The target was the IrrE N-terminal-like domain-containing protein from Rothia.

Target sequence: MITSTTKDPYTLAEELGVPIVYRKLAGGLHVYWDGAKIIVDTHLSQTQERCAITHGLMHVIAGDEPYLHVLSSPSIEAKRDLQAAELLIDPAVFRKAATMYPDDGAKVARELGITNRLLNAWVRAHGVELIELDEVA

Starting nanobody, numbered sequentially along the chain: QVQLQESGGGLVQPGGSLRLSCAASGSISSISLLGWYRQPPGKQREWVATILSTGLSVYADSVKGRFAISRDNAKNTVYLQMNDLKPEDTAVYYCNARGLTSNSWGQGTQVTVSS

Structure prediction before any mutation:
Amino acid sequence: MITSTTKDPYTLAEELGVPIVYRKLAGGLHVYWDGAKIIVDTHLSQTQERCAITHGLMHVIAGDEPYLHVLSSPSIEAKRDLQAAELLIDPAVFRKAATMYPDDGAKVARELGITNRLLNAWVRAHGVELIELDEVA
Amino acid sequence: QVQLQESGGGLVQPGGSLRLSCAASGSISSISLLGWYRQPPGKQREWVATILSTGLSVYADSVKGRFAISRDNAKNTVYLQMNDLKPEDTAVYYCNARGLTSNSWGQGTQVTVSS
Repeated sequence: MITSTTKDPYTLAEELGVPIVYRKLAGGLHVYWDGAKIIVDTHLSQTQERCAITHGLMHVIAGDEPYLHVLSSPSIEAKRDLQAAELLIDPAVFRKAATMYPDDGAKVARELGITNRLLNAWVRAHGVELIELDEVA
Repeated sequence: QVQLQESGGGLVQPGGSLRLSCAASGSISSISLLGWYRQPPGKQREWVATILSTGLSVYADSVKGRFAISRDNAKNTVYLQMNDLKPEDTAVYYCNARGLTSNSWGQGTQVTVSS
């Protein structure tokens, strides 16, 4: 039996045959799924881009209507954030980082290579008490 | 275009288990996204779970930990093992196969969880 699991969103997009396209996006929008491709804002940091693509792929995998992210559906967006966080965050690495930086959630997020928003989603879901981070950054 | 046929639905008591099967008319090994959706009475169809050709499985929050999606390429069949069933799991369950340009649905199988 051959089982393959990937936690790299670029590899996952390739496996699914989902093109990634870069455009300047307005209104603080990082990413959206248009039904054929994932469109990513050109001004994201490497960490932001990785998280944004993963979030977009969760929409593809769930079979969501195109443009949901653009239409601001907060409950679905929160679910896709959590699913993205579950894919990207290794709990063992989180525990190590949180032990190393117990008072600095921003450093924990940096150690994990993820955005503050995804870390917040993950810690809320896993019952971890950490100071909530500024998600605009 | 692949044809899909679900089976294994029925009436079950809360806390019980069912295994749904989805037989495909052709090879599923190259199908990127195989999944299960459900439509509860009076509600819109909702996503339940997806399994990728690589074996990666992703679940809706409401079923995570209770349901398990799997595939058997030799039998061209996708399964949904449903454990610890609750009344809110009552729905018509649909099998779905998606690629970049294709989207196939089964006709559905009724699952009823009732005390």

Every structure and every change in binding described here was predicted by computation, and none was confirmed by measurement.

## Variant 1: V58M

V58M in the binder, compared with the starting design, produced much looser predicted binding. V58, in CDR2, had packed against the target's I61, and with methionine there the complex had no reliable pose. A short, branched side chain may have suited that spot better than a long one. The starting nanobody remained our working design.

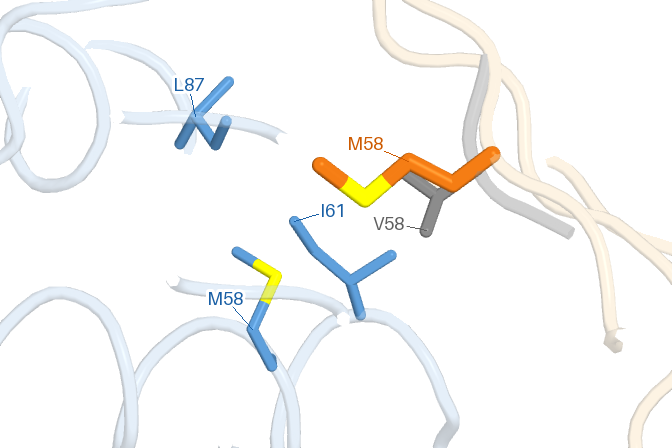
V58M beside target M58, I61 and L87, with the old side chain gray, the new one orange and target residues blue. Throughout, dashed lines are the polar contacts of just the one model drawn; the description keeps to bonds found in a majority of the models.

## Variant 2: S32I

For the S32I variant, the predicted strength of binding shrank sharply. The binder's S32, in CDR1, had only grazed the target's L16. Isoleucine might seem a natural partner for a leucine, but the binder could no longer be placed with confidence, perhaps because the position had little room.

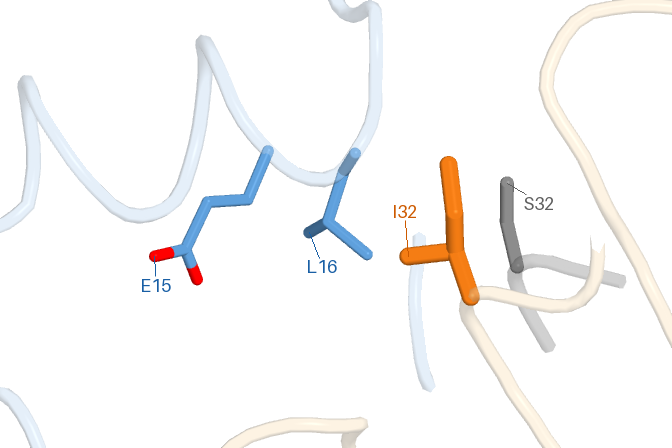
S32I with target E15 and L16.

## Variant 3: Y59I

Y59I came with a large predicted loss in complex formation. This CDR2 tyrosine had made only marginal contact with the target's Q83, yet the variant had no dependable pose. So faint a contact did not explain so large an effect.

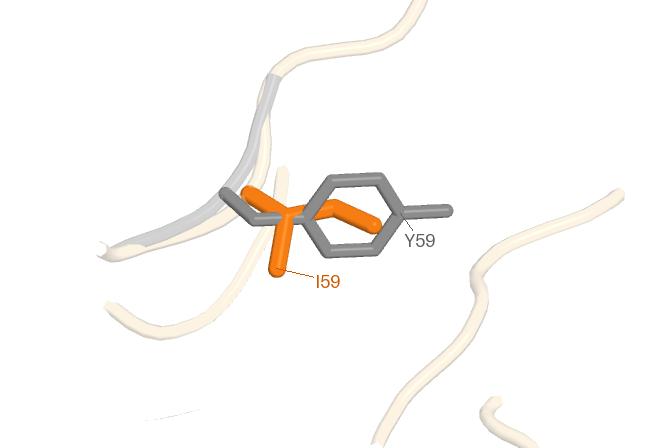
Y59I laid onto the earlier design's pose, with no target residue near enough to draw.

## Variant 4: R98K

In the modelled complex, the R98K variant bound far less favorably than the working design. R98, in CDR3, had hydrogen-bonded to the backbone of the target's V60 and I61. Lysine kept the positive charge, but no convincing pose emerged. We could infer that the reach and hydrogen-bonding geometry of arginine's flat guanidinium group mattered beyond its charge.

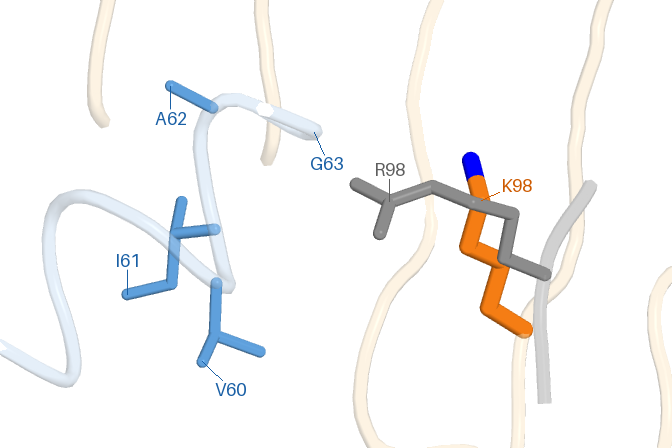
R98K with target V60, I61, A62 and G63.

## Variant 5: S32L

The predicted binding outlook for S32L was strongly negative. Leucine replaced the serine's light touch on the target's L16, and the binder's placement became uncertain. Moving the branch farther from the backbone than in isoleucine had not helped, which again suggested a poor site for bulk.

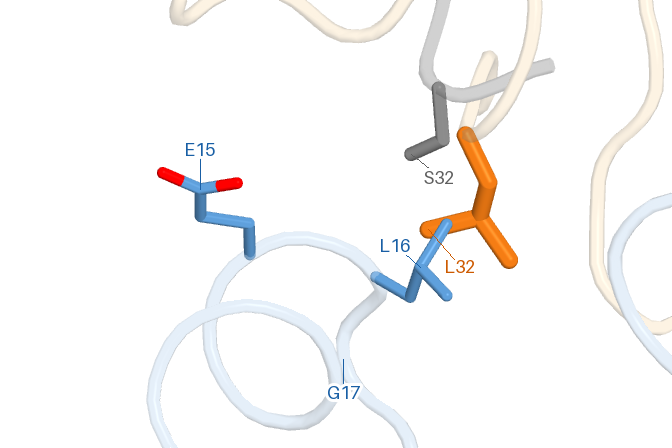
S32L with target E15, L16 and G17.

## Variant 6: L52R

L52R, set against the working design, produced much looser computed binding. L52, in CDR2, had rested on the target's L16 and I61, a hydrophobic patch formed by helical residues. With arginine there was no trustworthy pose. Losing leucine's fit probably hurt, and burying a charge against such a surface is generally costly.

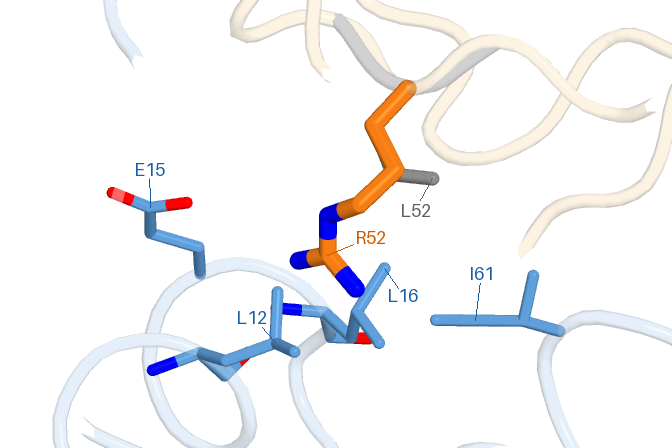
L52R laid onto the earlier design's pose, with target L12, E15, L16 and I61.

## Variant 7: L52M

For L52M, the expected strength of binding fell steeply. Methionine kept the position hydrophobic, yet the packing on target L16 and I61 gave way to an unresolved pose. Charge therefore seemed not to be the whole story at position 52, and leucine's branched shape probably counted too.

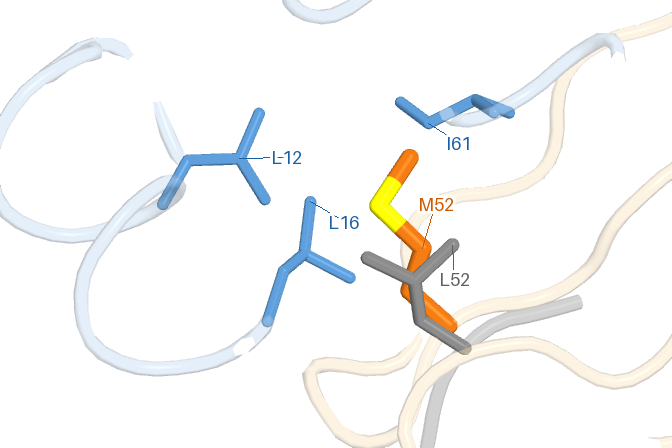
L52M with target L12, L16 and I61.

## Variant 8: V58L

The predicted consequence of V58L for complex formation was a large loss. Leucine added just one carbon to the valine that had sat against the target's I61, but the variant found no reliable placement. Together with V58M, this suggested a snug site with little tolerance for extra length.

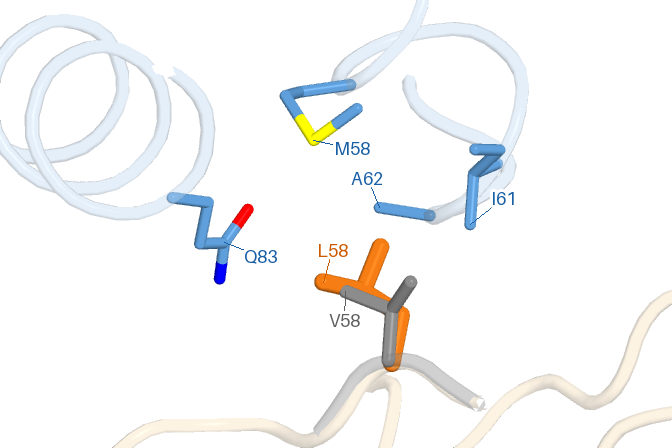
V58L laid onto the earlier design's pose, with target M58, I61, A62 and Q83.

## Variant 9: L33V

When modelled with the target, L33V bound far less favorably than the working design. L33, in CDR1, had shared the target's L16 and I61 patch with the binder's L52. Valine left the pose in doubt, plausibly because it was too short to reach that surface.

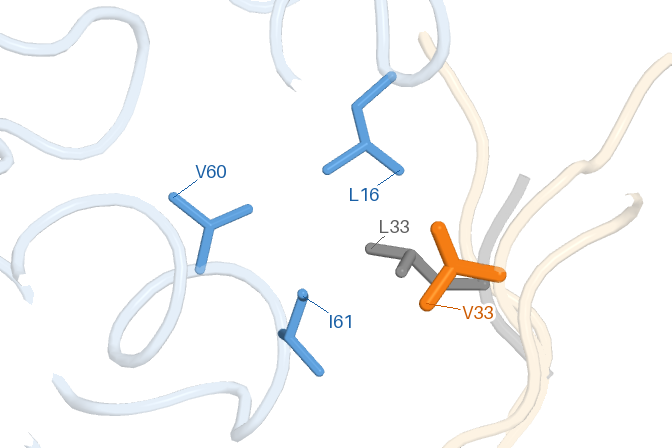
L33V laid onto the earlier design's pose, with target L16, V60 and I61.

## Variant 10: L33A

For L33A, the computed outlook for binding was strongly negative. Alanine removed most of the side chain that had met target L16 and I61, and no credible pose remained. As with valine, the likely cost was a gap in the hydrophobic packing.

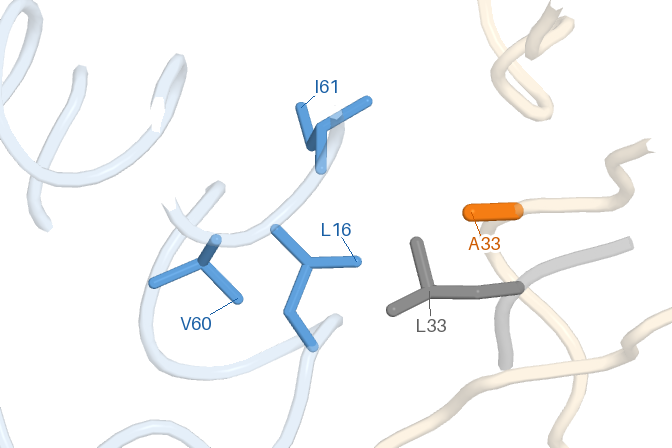
L33A with target L16, V60 and I61.

## Variant 11: L33F

L33F produced much looser predicted binding than the working design. Phenylalanine offered target L16 and I61 more hydrophobic surface than leucine had, yet the complex could not be modelled with confidence. Size alone was apparently not the answer, and a broad, rigid ring may not have fitted.

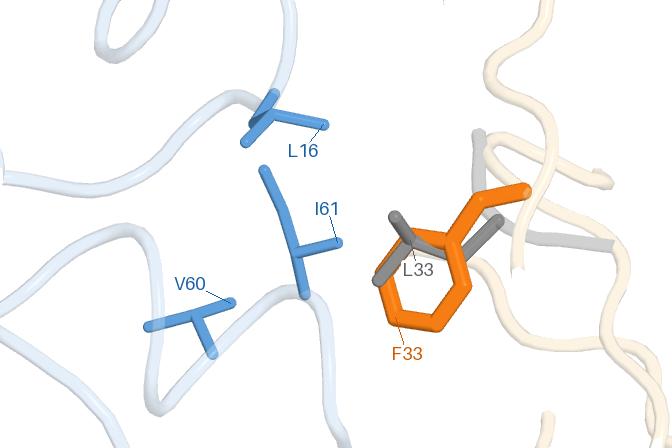
L33F laid onto the earlier design's pose, with target L16, V60 and I61.

## Variant 12: Y59D

For Y59D, the predicted strength of binding shrank, plainly though less drastically. Aspartate brushed the target's Q83 much as tyrosine had, and the binder's V58 gained packing against Q83. These contacts did not account for the loss.

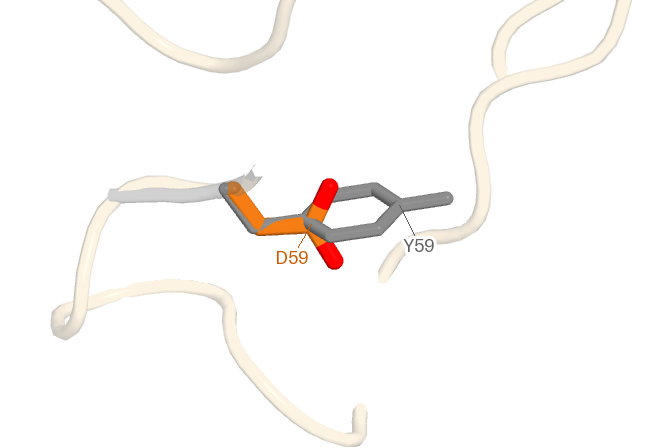
Y59D, with no target residue near enough to draw.

## Variant 13: S32M

S32M brought a clear predicted loss in complex formation. Methionine turned the serine's glancing touch into real packing on the target's L16, so an added contact had not meant a better design. Its flexibility may have made it less disruptive than isoleucine or leucine, but all three fared worse than the small, polar serine.

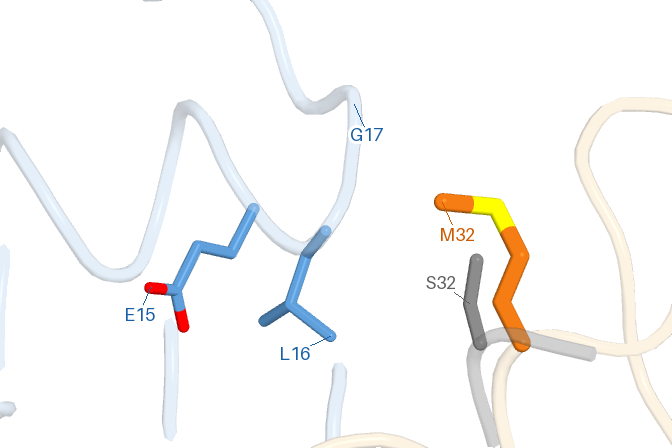
S32M with target E15, L16 and G17.

## Variant 14: L56A

In the computed complex, L56A bound far less favorably than the working design. L56, in CDR2, had lightly touched the target's S4, L12 and L87, and trimming it to alanine left no dependable pose. The leucine may have covered more hydrophobic surface, or supported its own loop more, than those light contacts implied.

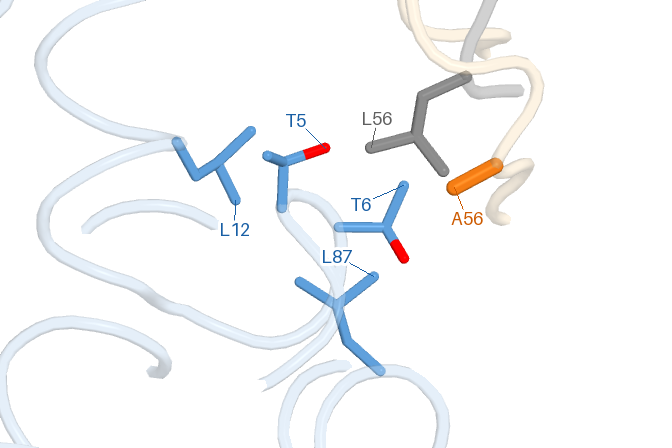
L56A with target T5, T6, L12 and L87.

## Variant 15: L33M

The predicted binding outlook for L33M was clearly positive. Methionine packed on the target's L16 and I61, just as leucine had, so the gain did not come from new partners. Its long, flexible chain may have settled more closely into a space that valine and alanine could not fill and phenylalanine could not fit. L33M became the working design.

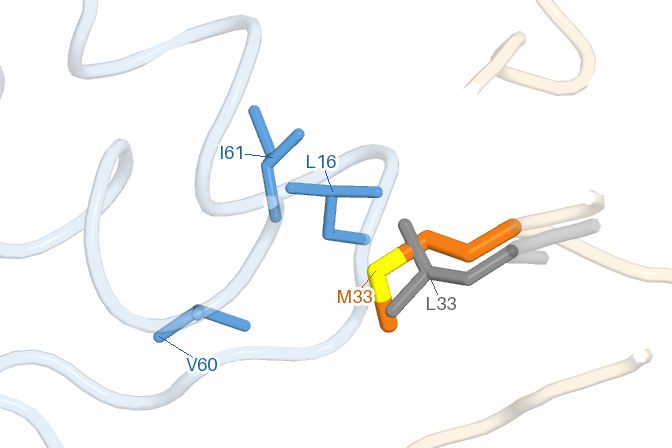
L33M with target L16, V60 and I61.

## Variant 16: Y59A

Y59A, compared with the working design that now carried M33, produced roughly equivalent predicted binding. Alanine still skimmed the target's Q83, and the binder's V58 picked up packing on Q83. The aromatic ring thus appeared dispensable, at least alongside M33, although the contacts did not reveal why isoleucine and aspartate had done worse. We did not carry Y59A forward.

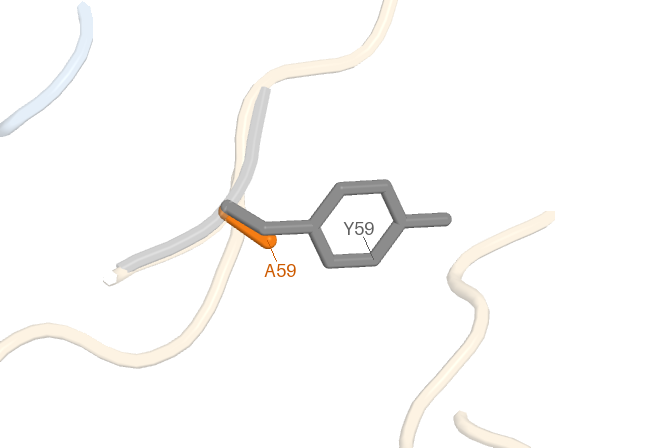
Y59A, with no target residue near enough to draw.

## Variant 17: T54S

For T54S, the predicted strength of binding plainly grew. T54, in CDR2, had simply packed against the target's E15, whereas serine hydrogen-bonded to that glutamate through both its backbone and its side chain. Dropping threonine's methyl group may have let the loop turn its hydrogen-bond donors toward E15. The binder's M33 lost its packing on the target's I61, evidently an affordable trade. T54S joined L33M in the working design.

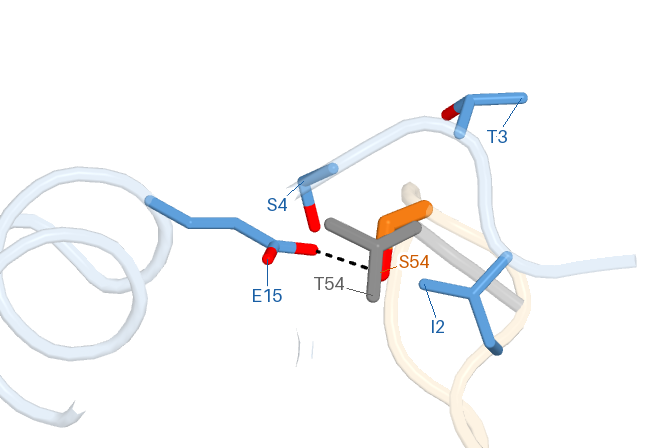
T54S with target I2, T3, S4 and E15.

## Variant 18: R98L

R98L led to a large predicted loss in complex formation. Leucine's side chain could not replace arginine's hydrogen bonds to the backbone of target V60 and I61, and no reliable pose was found. Since lysine had also fared badly, the guanidinium group itself seemed to be needed. The working design stayed as it was.

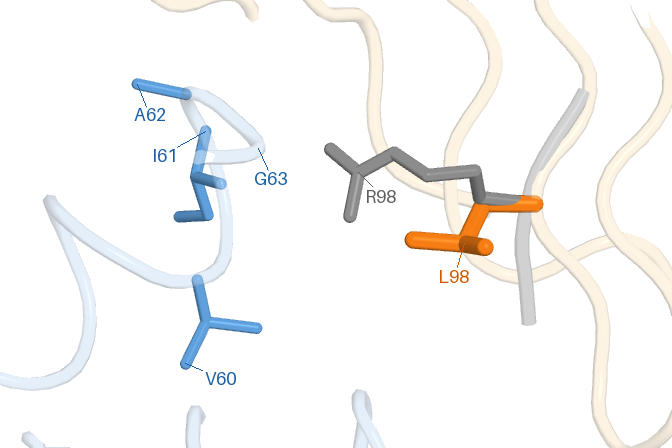
R98L laid onto the earlier design's pose, with target V60, I61, A62 and G63.

## What this target wanted

The best design overall was L33M/T54S. It was predicted to bind far better than the starting nanobody, with moderate confidence in its modelled interface.

Final sequence: QVQLQESGGGLVQPGGSLRLSCAASGSISSISMLGWYRQPPGKQREWVATILSSGLSVYADSVKGRFAISRDNAKNTVYLQMNDLKPEDTAVYYCNARGLTSNSWGQGTQVTVSS

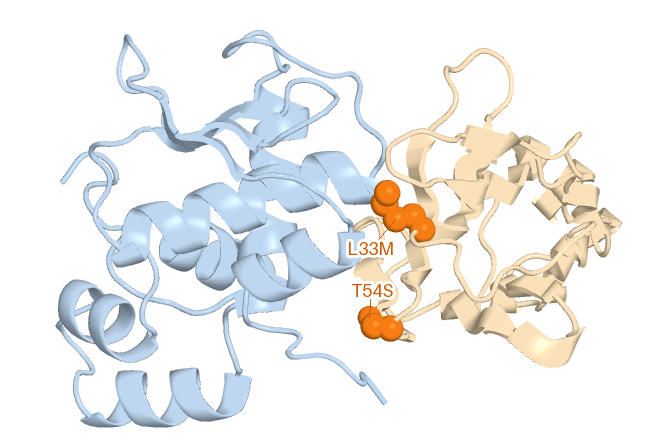
The whole final complex, with the target pale blue, the binder pale orange and the side chains of L33M/T54S as orange spheres.

The predictions favored closely fitted, nonaromatic hydrophobic side chains over the target's L16, V60 and I61. In the final binder, M33 lay on L16 and V60, L52 on E15, L16 and I61, and V58 on I61, while L56 packed against the target's L87. Methionine helped at position 33 but hurt at 52 and 58, so each site seemed to need its own shape.

Around that patch, the predictions favored well-placed hydrogen-bond donors: serine at binder position 54 for the target's E15, and arginine at 98 for the backbone of V60 and I61. The binder's T50 and Y37 also hydrogen-bonded to the target backbone, at I61 and A62 respectively. Its W47 packed on target A62 and Q83, and its K64 formed a salt bridge with target E86. Those four binder residues were never varied, so their importance was untested.

In the binder, the predictions argued against larger hydrophobic residues at 32, short or aromatic ones at 33, arginine or methionine at 52, alanine at 56, longer chains at 58, isoleucine or aspartate at 59, and lysine or leucine at 98. Overall, they favored precise fit and hydrogen bonding over added bulk.